# Designing a nanobody against a sulfur carrier protein

The target is the molybdopterin synthase sulfur carrier subunit from a Phycisphaerae bacterium.

Target sequence: MAGDNITCTVLLFAKAAEVFGKRETQLTLPVQSTGNDLFGLLSEQVPEFAQLKCTCAIAVNKTLCSFETPIEDKAVVAILPPVSGG

Starting nanobody: QVQLVESGGGLVQAGGSLRLSCAASGFLSSRSYTHWYRQAPGKEREWVAAIKRNSDEGHYADSVKGRFTISRDNAKNTVYLQMNSLKPEDTAVYYCNVDEVYEDGTYSEYWGQGTQVTVSA

Structure prediction before any mutation:
């Protein structure tokens, strides 16, 4: 369907907040977008963010999800880096 | 449950210094991450600095590098933000935030109520 997008809130914890410079941000993504797509958009805004993907987990609405799972509209997506230092 | 209390804010002339404290009550693991954020009237809250509980290395936004220093005293469960060479644009409410991410993908976060910093020209 033309023009179908979702809007989600991204929460950034620990190193992710530091690298991105914000605690939260809003993203608009096409329907059926996944955590891979979301992470890609964050990395377009802040290139250093791309290096975090291999160590981060995501939680959608407080539930751990794979990066391949589609994100639903109005979801709250948490980016959860490991706590051990870099 | 952890409570955070900020202190040390106030009114200072440009070029002056202030030291903010963020004292935590309750247990914080070595994995916790303490951040300072600030919000000026009519602006979005912005990240200022961060330090891990198990590290002496501070990290800073470009706008404060060289002027602000974050440090920790784990025995007092307190994180400090030393703010030197203050400018009027540093005027904001400063918020302490602590988060921790666990291996099972759960997380905790805590916010203080904020402390006002006002820098007069």
């Amino acid at each position: 369907m033309a023009g179908d997008n979702i809007t989600c809130t991204v929460l950034l914890f620990a190193k992710a907040a530091e690298v991105f410079g914000k605690r939260e941000t809003q993203l608009t993504l096409p329907v059926q977008s996944t955590g891979n797509d979301l992470f890609g958009l964050l990395s377009e805004q802040v290139p250093e963010f791309a290096q975090l993907k291999c160590t981060c987990a995501i939680a959608v609405n407080k539930t751990l999800c794979s990066f391949e799972t589609p994100i639903e509209d109005k979801a709250v997506v948490a980016i959860l880096p490991p706590v051990s230092g870099g | 449950q952890v409570q955070l209390v900020e202190s040390g804010g106030g009114l200072v002339q440009a070029g002056g210094s202030l030291r903010l404290s963020c004292a935590a009550s309750g247990f914080l693991s070595s994995r916790s991450y303490t951040h300072w954020y600030r919000q000026a009237p009519g602006k979005e809250r912005e990240w200022v600095a961060a330090i891990k509980r198990n590290s002496d290395e501070g990290h800073y936004a470009d706008s404060v590098k060289g002027r602000f220093t974050i440090s920790r005293d784990n025995a007092k469960n307190t994180v400090y933000l030393q703010m030197n060479s203050l400018k009027p644009e540093d005027t904001a409410v400063y918020y302490c935030n602590v988060d921790e991410v666990y291996e099972d993908g759960t997380y905790s976060e805590y916010w203080g109520q904020g402390t006002q910093v006002t820098v007069s020209a």

The target site includes strand residues Phe13, Ala78 and Leu80, helical Lys15, Glu18 and Val83, and loop residues Ala14, Lys22, Arg23 and Lys62 to Leu64. Numbering runs sequentially along each chain, without an antibody scheme.

All structures here are computed models, and all binding outcomes are predictions rather than measurements. Each candidate mutates the running best, initially the starting nanobody, and replaces it only by outperforming it.

## 1. Tyr107Gly

The binder's Tyr107, in CDR3, rests against target Phe13, Ala78 and Leu80. The predicted verdict on Tyr107Gly is reduced binding. The variant cannot be placed reliably, probably because glycine leaves this hydrophobic patch uncovered.

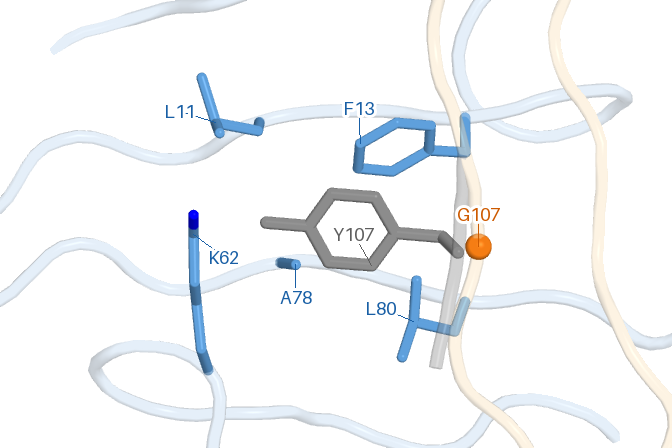
Tyr107Gly overlaid on the earlier pose near Phe13, Ala78 and Leu80, with the old side chain gray, the new one orange and target residues blue. In every panel, a dashed line is a polar contact in that particular model; the discussion ignores those that don't recur across predictions.

## 2. Tyr33Gln + Tyr107Phe

In CDR1, Tyr33 touches target Ala14 and Lys15 and hydrogen-bonds to Glu18, while Tyr107 covers the Phe13 patch. Following Tyr33Gln + Tyr107Phe, the binder is predicted to bind more weakly. No dependable pose emerges, and either the lost ring at 33 or the lost hydroxyl at 107 could be responsible.

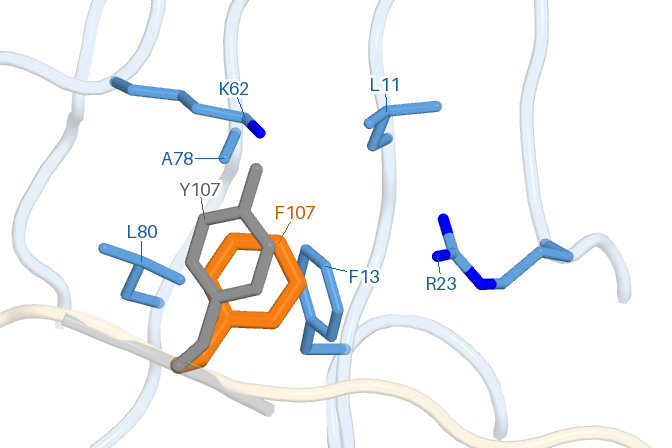
Tyr107Phe overlaid on the earlier pose near target Phe13, Ala78 and Leu80.

## 3. Arg31Asn + Asp99Thr

Arg31 in CDR1 leans on target Val83. Asp99 in CDR3 touches Phe13 and hydrogen-bonds to the Ala14 backbone. Put simply, this pair is expected to make the binder stick less tightly. Its placement is uncertain. Asparagine has less reach and threonine lacks the carboxylate, but their effects cannot be separated.

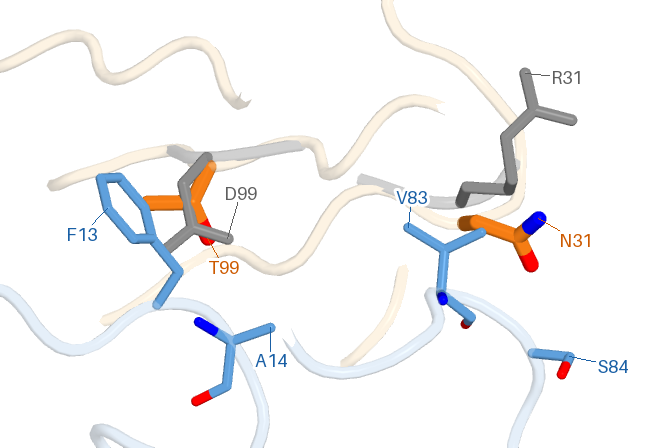
Arg31Asn + Asp99Thr overlaid on the earlier pose near target Phe13, Ala14 and Val83.

## 4. Tyr107Leu

Leucine replaces the ring lying against target Phe13, Ala78 and Leu80. The Tyr107Leu variant is predicted to perform worse than the running best. No convincing complex forms, suggesting that hydrophobicity alone cannot replace tyrosine here.

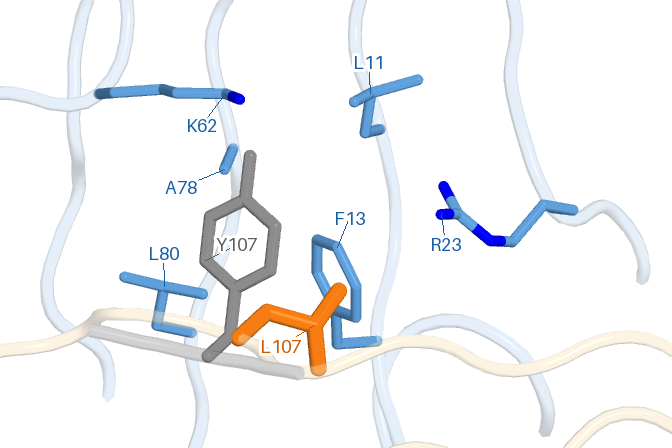
Tyr107Leu overlaid on the earlier pose near target Phe13, Ala78 and Leu80.

## 5. Glu109Pro

Glu109 in CDR3 contacts target Phe13 and forms a salt bridge with Arg23. Once Glu109Pro is made, the modelled interaction is undermined. The pose is unresolved. Proline removes the charge and restricts the backbone, and either could hurt.

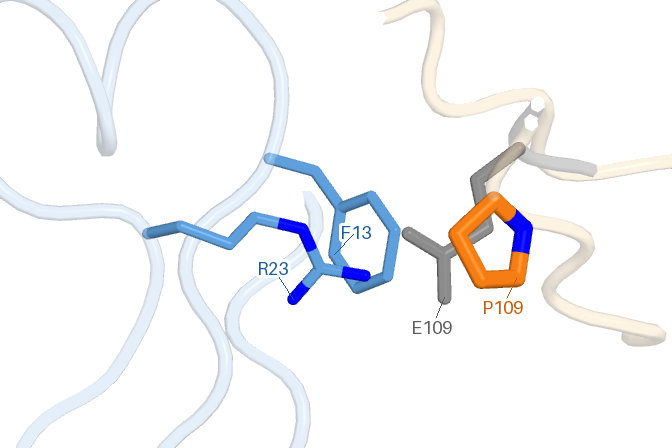
Glu109Pro overlaid on the earlier pose near target Phe13 and Arg23.

## 6. Asp99Thr + Glu109Arg

These binder acids engage the target's Ala14 backbone and Arg23, respectively. Asp99Thr + Glu109Arg makes predicted binding weaker. There is no trustworthy pose. Repulsion between the new arginine and target Arg23 is plausible, although Asp99Thr may contribute.

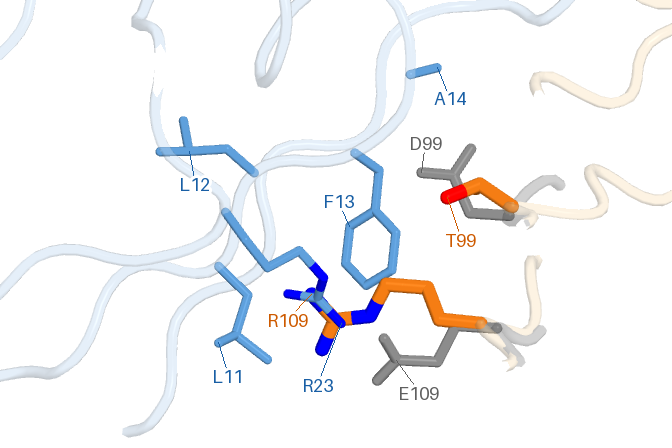
Asp99Thr + Glu109Arg overlaid on the earlier pose near target Phe13, Ala14 and Arg23.

## 7. Thr106Ser + Glu109Asp

Thr106 in CDR3 has no persistent target contact, while Glu109 pairs with target Arg23. The predicted verdict is improved binding, and this becomes the running best. Asp109 keeps the salt bridge and the Phe13 contact, Ser106 stays unengaged, and binder Tyr107 loses touch with Leu80. A shorter acid evidently fits, but the contacts do not explain the gain.

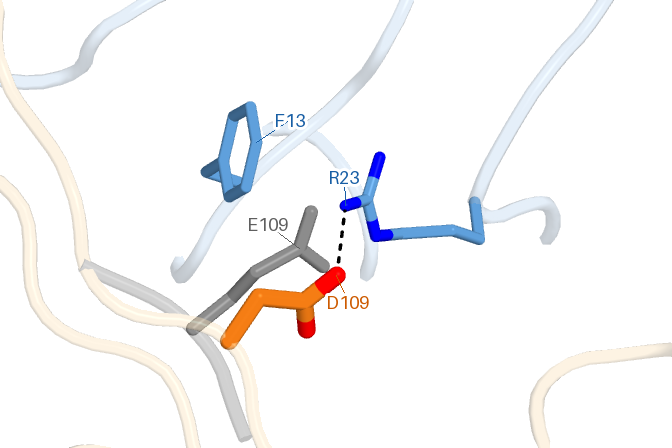
Glu109Asp beside target Phe13 and Arg23.

## 8. Lys52Gln + Tyr107Ile

Lys52 in CDR2 hydrogen-bonds to target Ser84, and Tyr107 lies against Phe13. Following these mutations, the binder is expected to bind far more weakly. It finds no reliable position. This fits a preference for tyrosine at 107, though the loss of Lys52 may also matter.

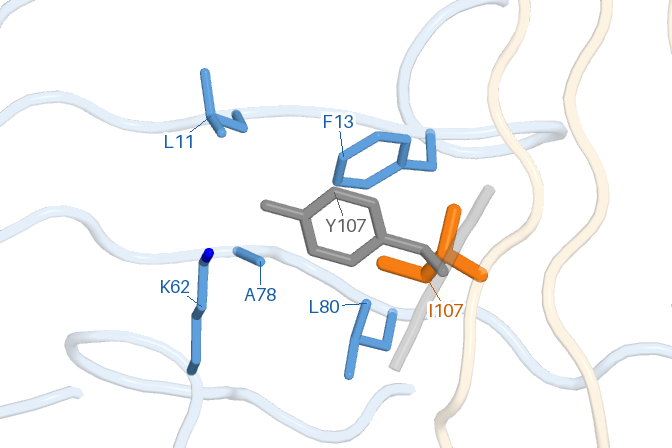
Tyr107Ile near target Leu11, Phe13, Ala78 and Leu80.

## 9. His59Lys + Val101Tyr

His59 in CDR2 hydrogen-bonds to target Glu18, and Val101 in CDR3 touches Phe13 and Leu80. Put simply, the pair makes the binder stick more tightly in the prediction, and both are carried forward.

Tyr101 keeps valine's partners, adds Ala14, Pro81 and Val83, and hydrogen-bonds to the Pro81 backbone. Binder Tyr107 gains Leu11 and Lys62, while Asp109 leaves Phe13. Lys59 still touches Glu18 but loses the hydrogen bond and approaches the like-charged target Lys15. The broader coverage by Tyr101 is the likelier benefit, though it is not tested alone.

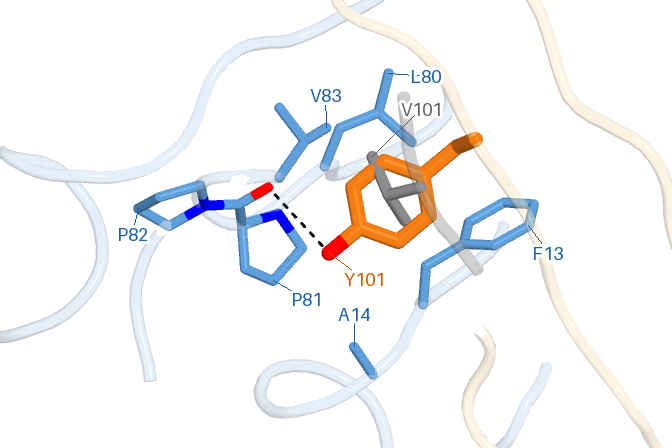
Val101Tyr among target Phe13, Ala14, Leu80, Pro81 and Val83.

## 10. Asp99Ile + Asp104Glu

Asp99 touches target Phe13 and bonds to the Ala14 backbone, while Asp104 in CDR3 grazes Lys62 to Leu64. This variant is predicted to perform worse than the running best.

Ile99 meets Phe13, Leu80 and Pro81, Glu104 has no lasting contact, and the pose shifts. New contacts appear, but the binder's framework loses its Glu44 salt bridge to target Lys22 and its Trp47 backbone bond to Gly21. Added hydrophobic contact apparently does not repay the lost polar anchors.

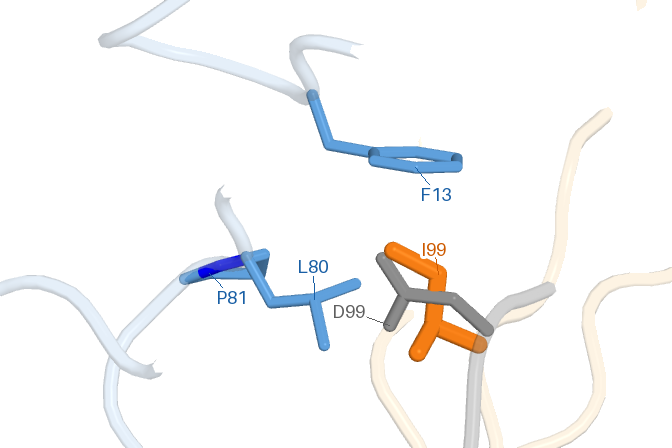
Asp99Ile near target Phe13, Leu80 and Pro81, with the old binder overlaid on the new pose.

## 11. Tyr101Phe + Asp104Gly + Ser106Arg + Tyr107Phe

Both binder tyrosines lie against target Phe13 and its surroundings, and Tyr101 bonds to the Pro81 backbone. Asp104 and Ser106 only brush the Lys62 loop. Once these mutations are made, the modelled interaction is severely undermined.

The pose moves: Phe101 retains only Ala14, Phe107 touches Phe13 and Leu80, and Gly104 and Arg106 are disengaged. The hydroxyls may help seat the rings, but no single mutation can be blamed.

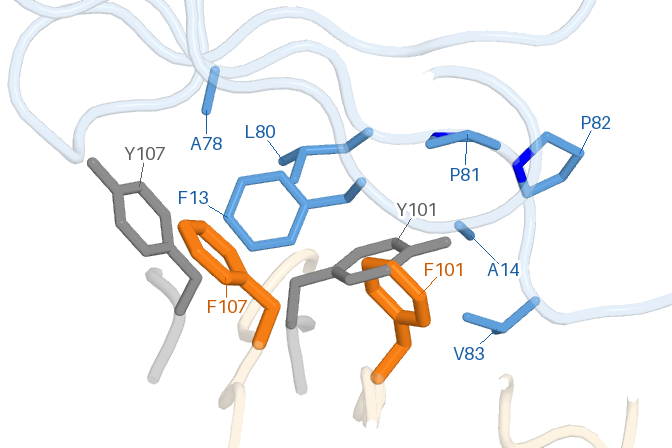
Tyr101Phe + Tyr107Phe near target Phe13, Ala14, Leu80 and Pro81.

## 12. Tyr33Arg + Ser55Gly + Asp104Ser + Asp109Glu

Tyr33 touches target Ala14, Ser55 in CDR2 has no regular partner, Asp104 skims the Lys62 loop, and Asp109 pairs with Arg23. The combination makes predicted binding stronger and becomes the running best.

Arg33 keeps Ala14, reaches Gly86 and hydrogen-bonds to the Val83 backbone. Gly55 and Ser104 engage no more than their predecessors, and Glu109 keeps the salt bridge. Binder Asp99 trades its Ala14 bond for a salt bridge to Arg23, while Lys59 moves clear of target Lys15. Better charge pairing may explain the gain, but the credit cannot be divided.

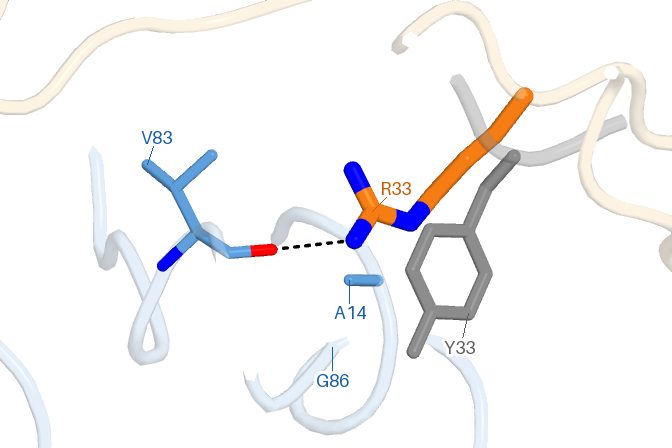
Tyr33Arg beside target Ala14, Val83 and Gly86.

## 13. Tyr102Leu + Gly105Tyr

In CDR3, Tyr102 lightly contacts target Leu80 and Val83, and Gly105 sits near Ala59, Leu80 and the Lys62 loop. The predicted verdict is greatly reduced binding. No pose is credible. A ring at 105 may crowd the target, or the loop may need Tyr102 for its shape.

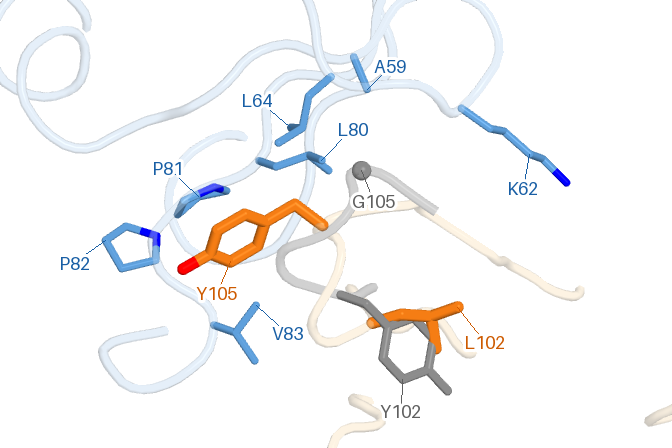
Tyr102Leu + Gly105Tyr overlaid on the earlier pose near target Ala59, Leu64, Leu80 and Val83.

## 14. Lys59His + Ser104Asp + Gly105Leu + Glu109Gly

Lys59 touches target Glu18, Ser104 and Gly105 skirt the Lys62 loop, and Glu109 pairs with Arg23. Following these mutations, the binder is predicted to bind much more weakly. Its position is undetermined. His59 and Asp104 both appear in earlier running bests, so suspicion falls on bulk at 105 and the missing acid at 109.

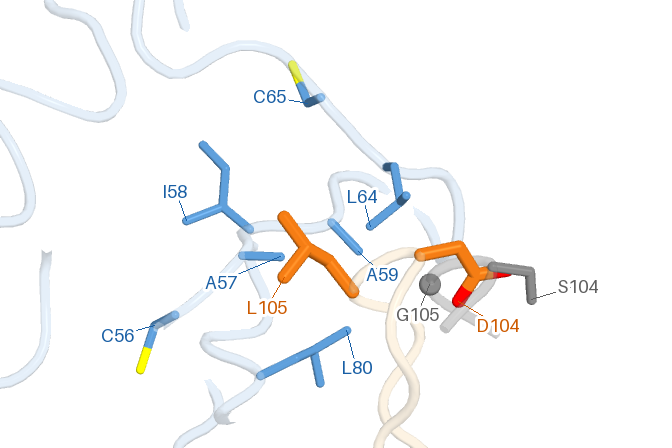
Ser104Asp + Gly105Leu overlaid on the earlier pose near target Ala59, Leu64 and Leu80.

## 15. Ser108Asp

Ser108 in CDR3 makes no sustained target contact. Put simply, Ser108Asp is expected to make the binder stick far more tightly, and it is carried forward.

Asp108 also stays off the target. Elsewhere, binder Arg33 gains a salt bridge to target Glu18, and His35 hydrogen-bonds to Glu18 and touches Ala14. Some contacts lapse, including that of binder Lys59 with Glu18. The effect seems indirect, perhaps through loop shape or overall charge.

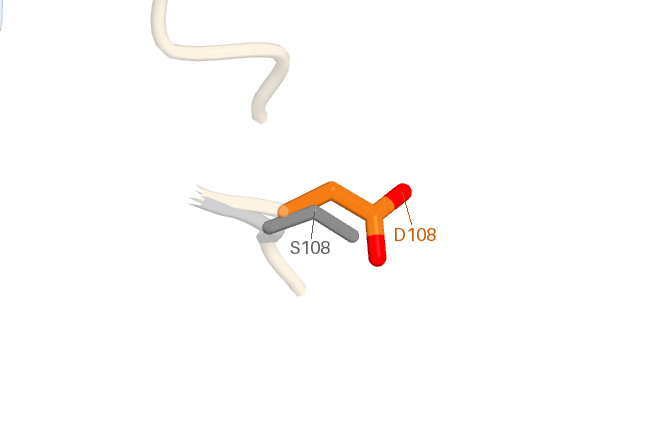
Ser108Asp, with no target residue close enough to be drawn.

## 16. Tyr102Arg

Tyr102 has only glancing contact with target Leu80 and Val83. The Tyr102Arg variant is predicted to perform far worse than the running best. It yields no dependable complex. Such light contacts hardly explain this, so the ring may support CDR3, or a charge may be unwelcome here.

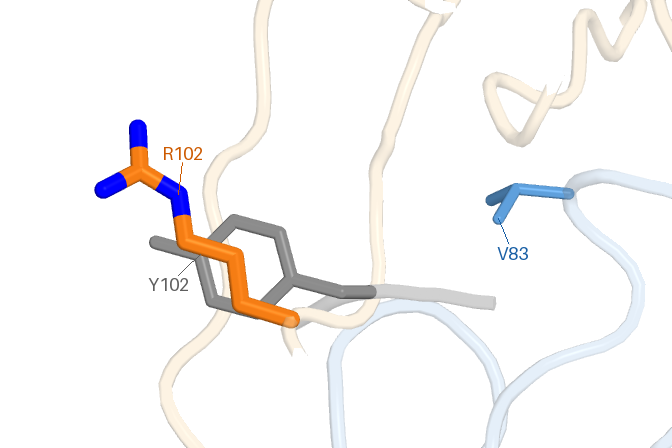
Tyr102Arg overlaid on the earlier pose near target Val83.

## 17. Arg33Asn + Ser104Tyr

Arg33 touches target Ala14 and pairs with Glu18, while Ser104 now shares a backbone hydrogen bond with Leu64. Once these mutations are made, the modelled interaction is sharply undermined. The binder cannot be placed with confidence. Asparagine cannot form the salt bridge, and tyrosine may crowd the loop; either could be the cause.

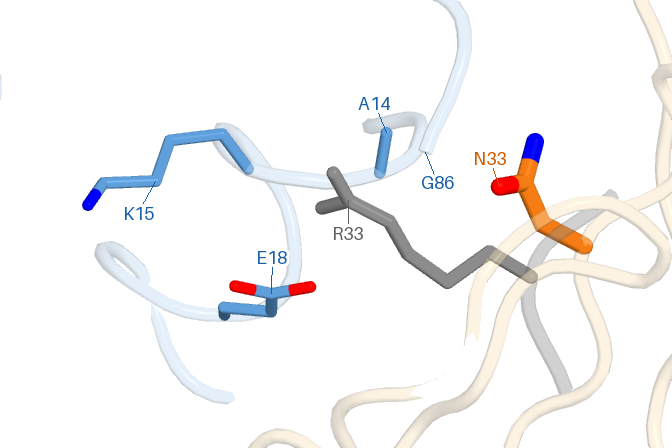
Arg33Asn overlaid on the earlier pose near target Ala14, Lys15, Glu18 and Gly86.

## What the target wants

The overall best is candidate 15, with a confidently modelled interface and far better predicted binding than the start. It carries Tyr33Arg + Ser55Gly + His59Lys + Val101Tyr + Asp104Ser + Thr106Ser + Ser108Asp.

Final sequence: QVQLVESGGGLVQAGGSLRLSCAASGFLSSRSRTHWYRQAPGKEREWVAAIKRNGDEGKYADSVKGRFTISRDNAKNTVYLQMNSLKPEDTAVYYCNVDEYYESGSYDEYWGQGTQVTVSA

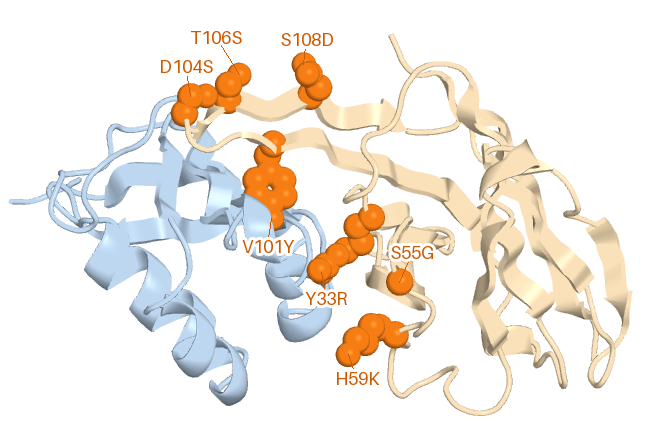
The final complex, with the target pale blue, the binder pale orange and side chains that differ from the start as orange spheres.

The predictions favor tyrosines at binder positions 101 and 107, covering the hydrophobic surface around target Phe13, with Tyr101 also bonding to the Pro81 backbone. Around this core they favor complementary polar groups: binder Asp99 and an acid at 109 for target Arg23, Arg33 and His35 for Glu18, and framework Glu44 for Lys22. Backbone bonds join binder Trp47 to target Gly21, and binder Ser104 and Ser106 to Leu64 and Lys62. Tyr102 and Asp108 are favored despite little or no direct contact.

The predictions argue against glycine or leucine at 107, proline at 109 and arginine at 102. On weaker evidence from combined mutations, they also discourage removing the acids facing Arg23, swapping the core tyrosines for phenylalanine, and placing bulky side chains at 104 or 105.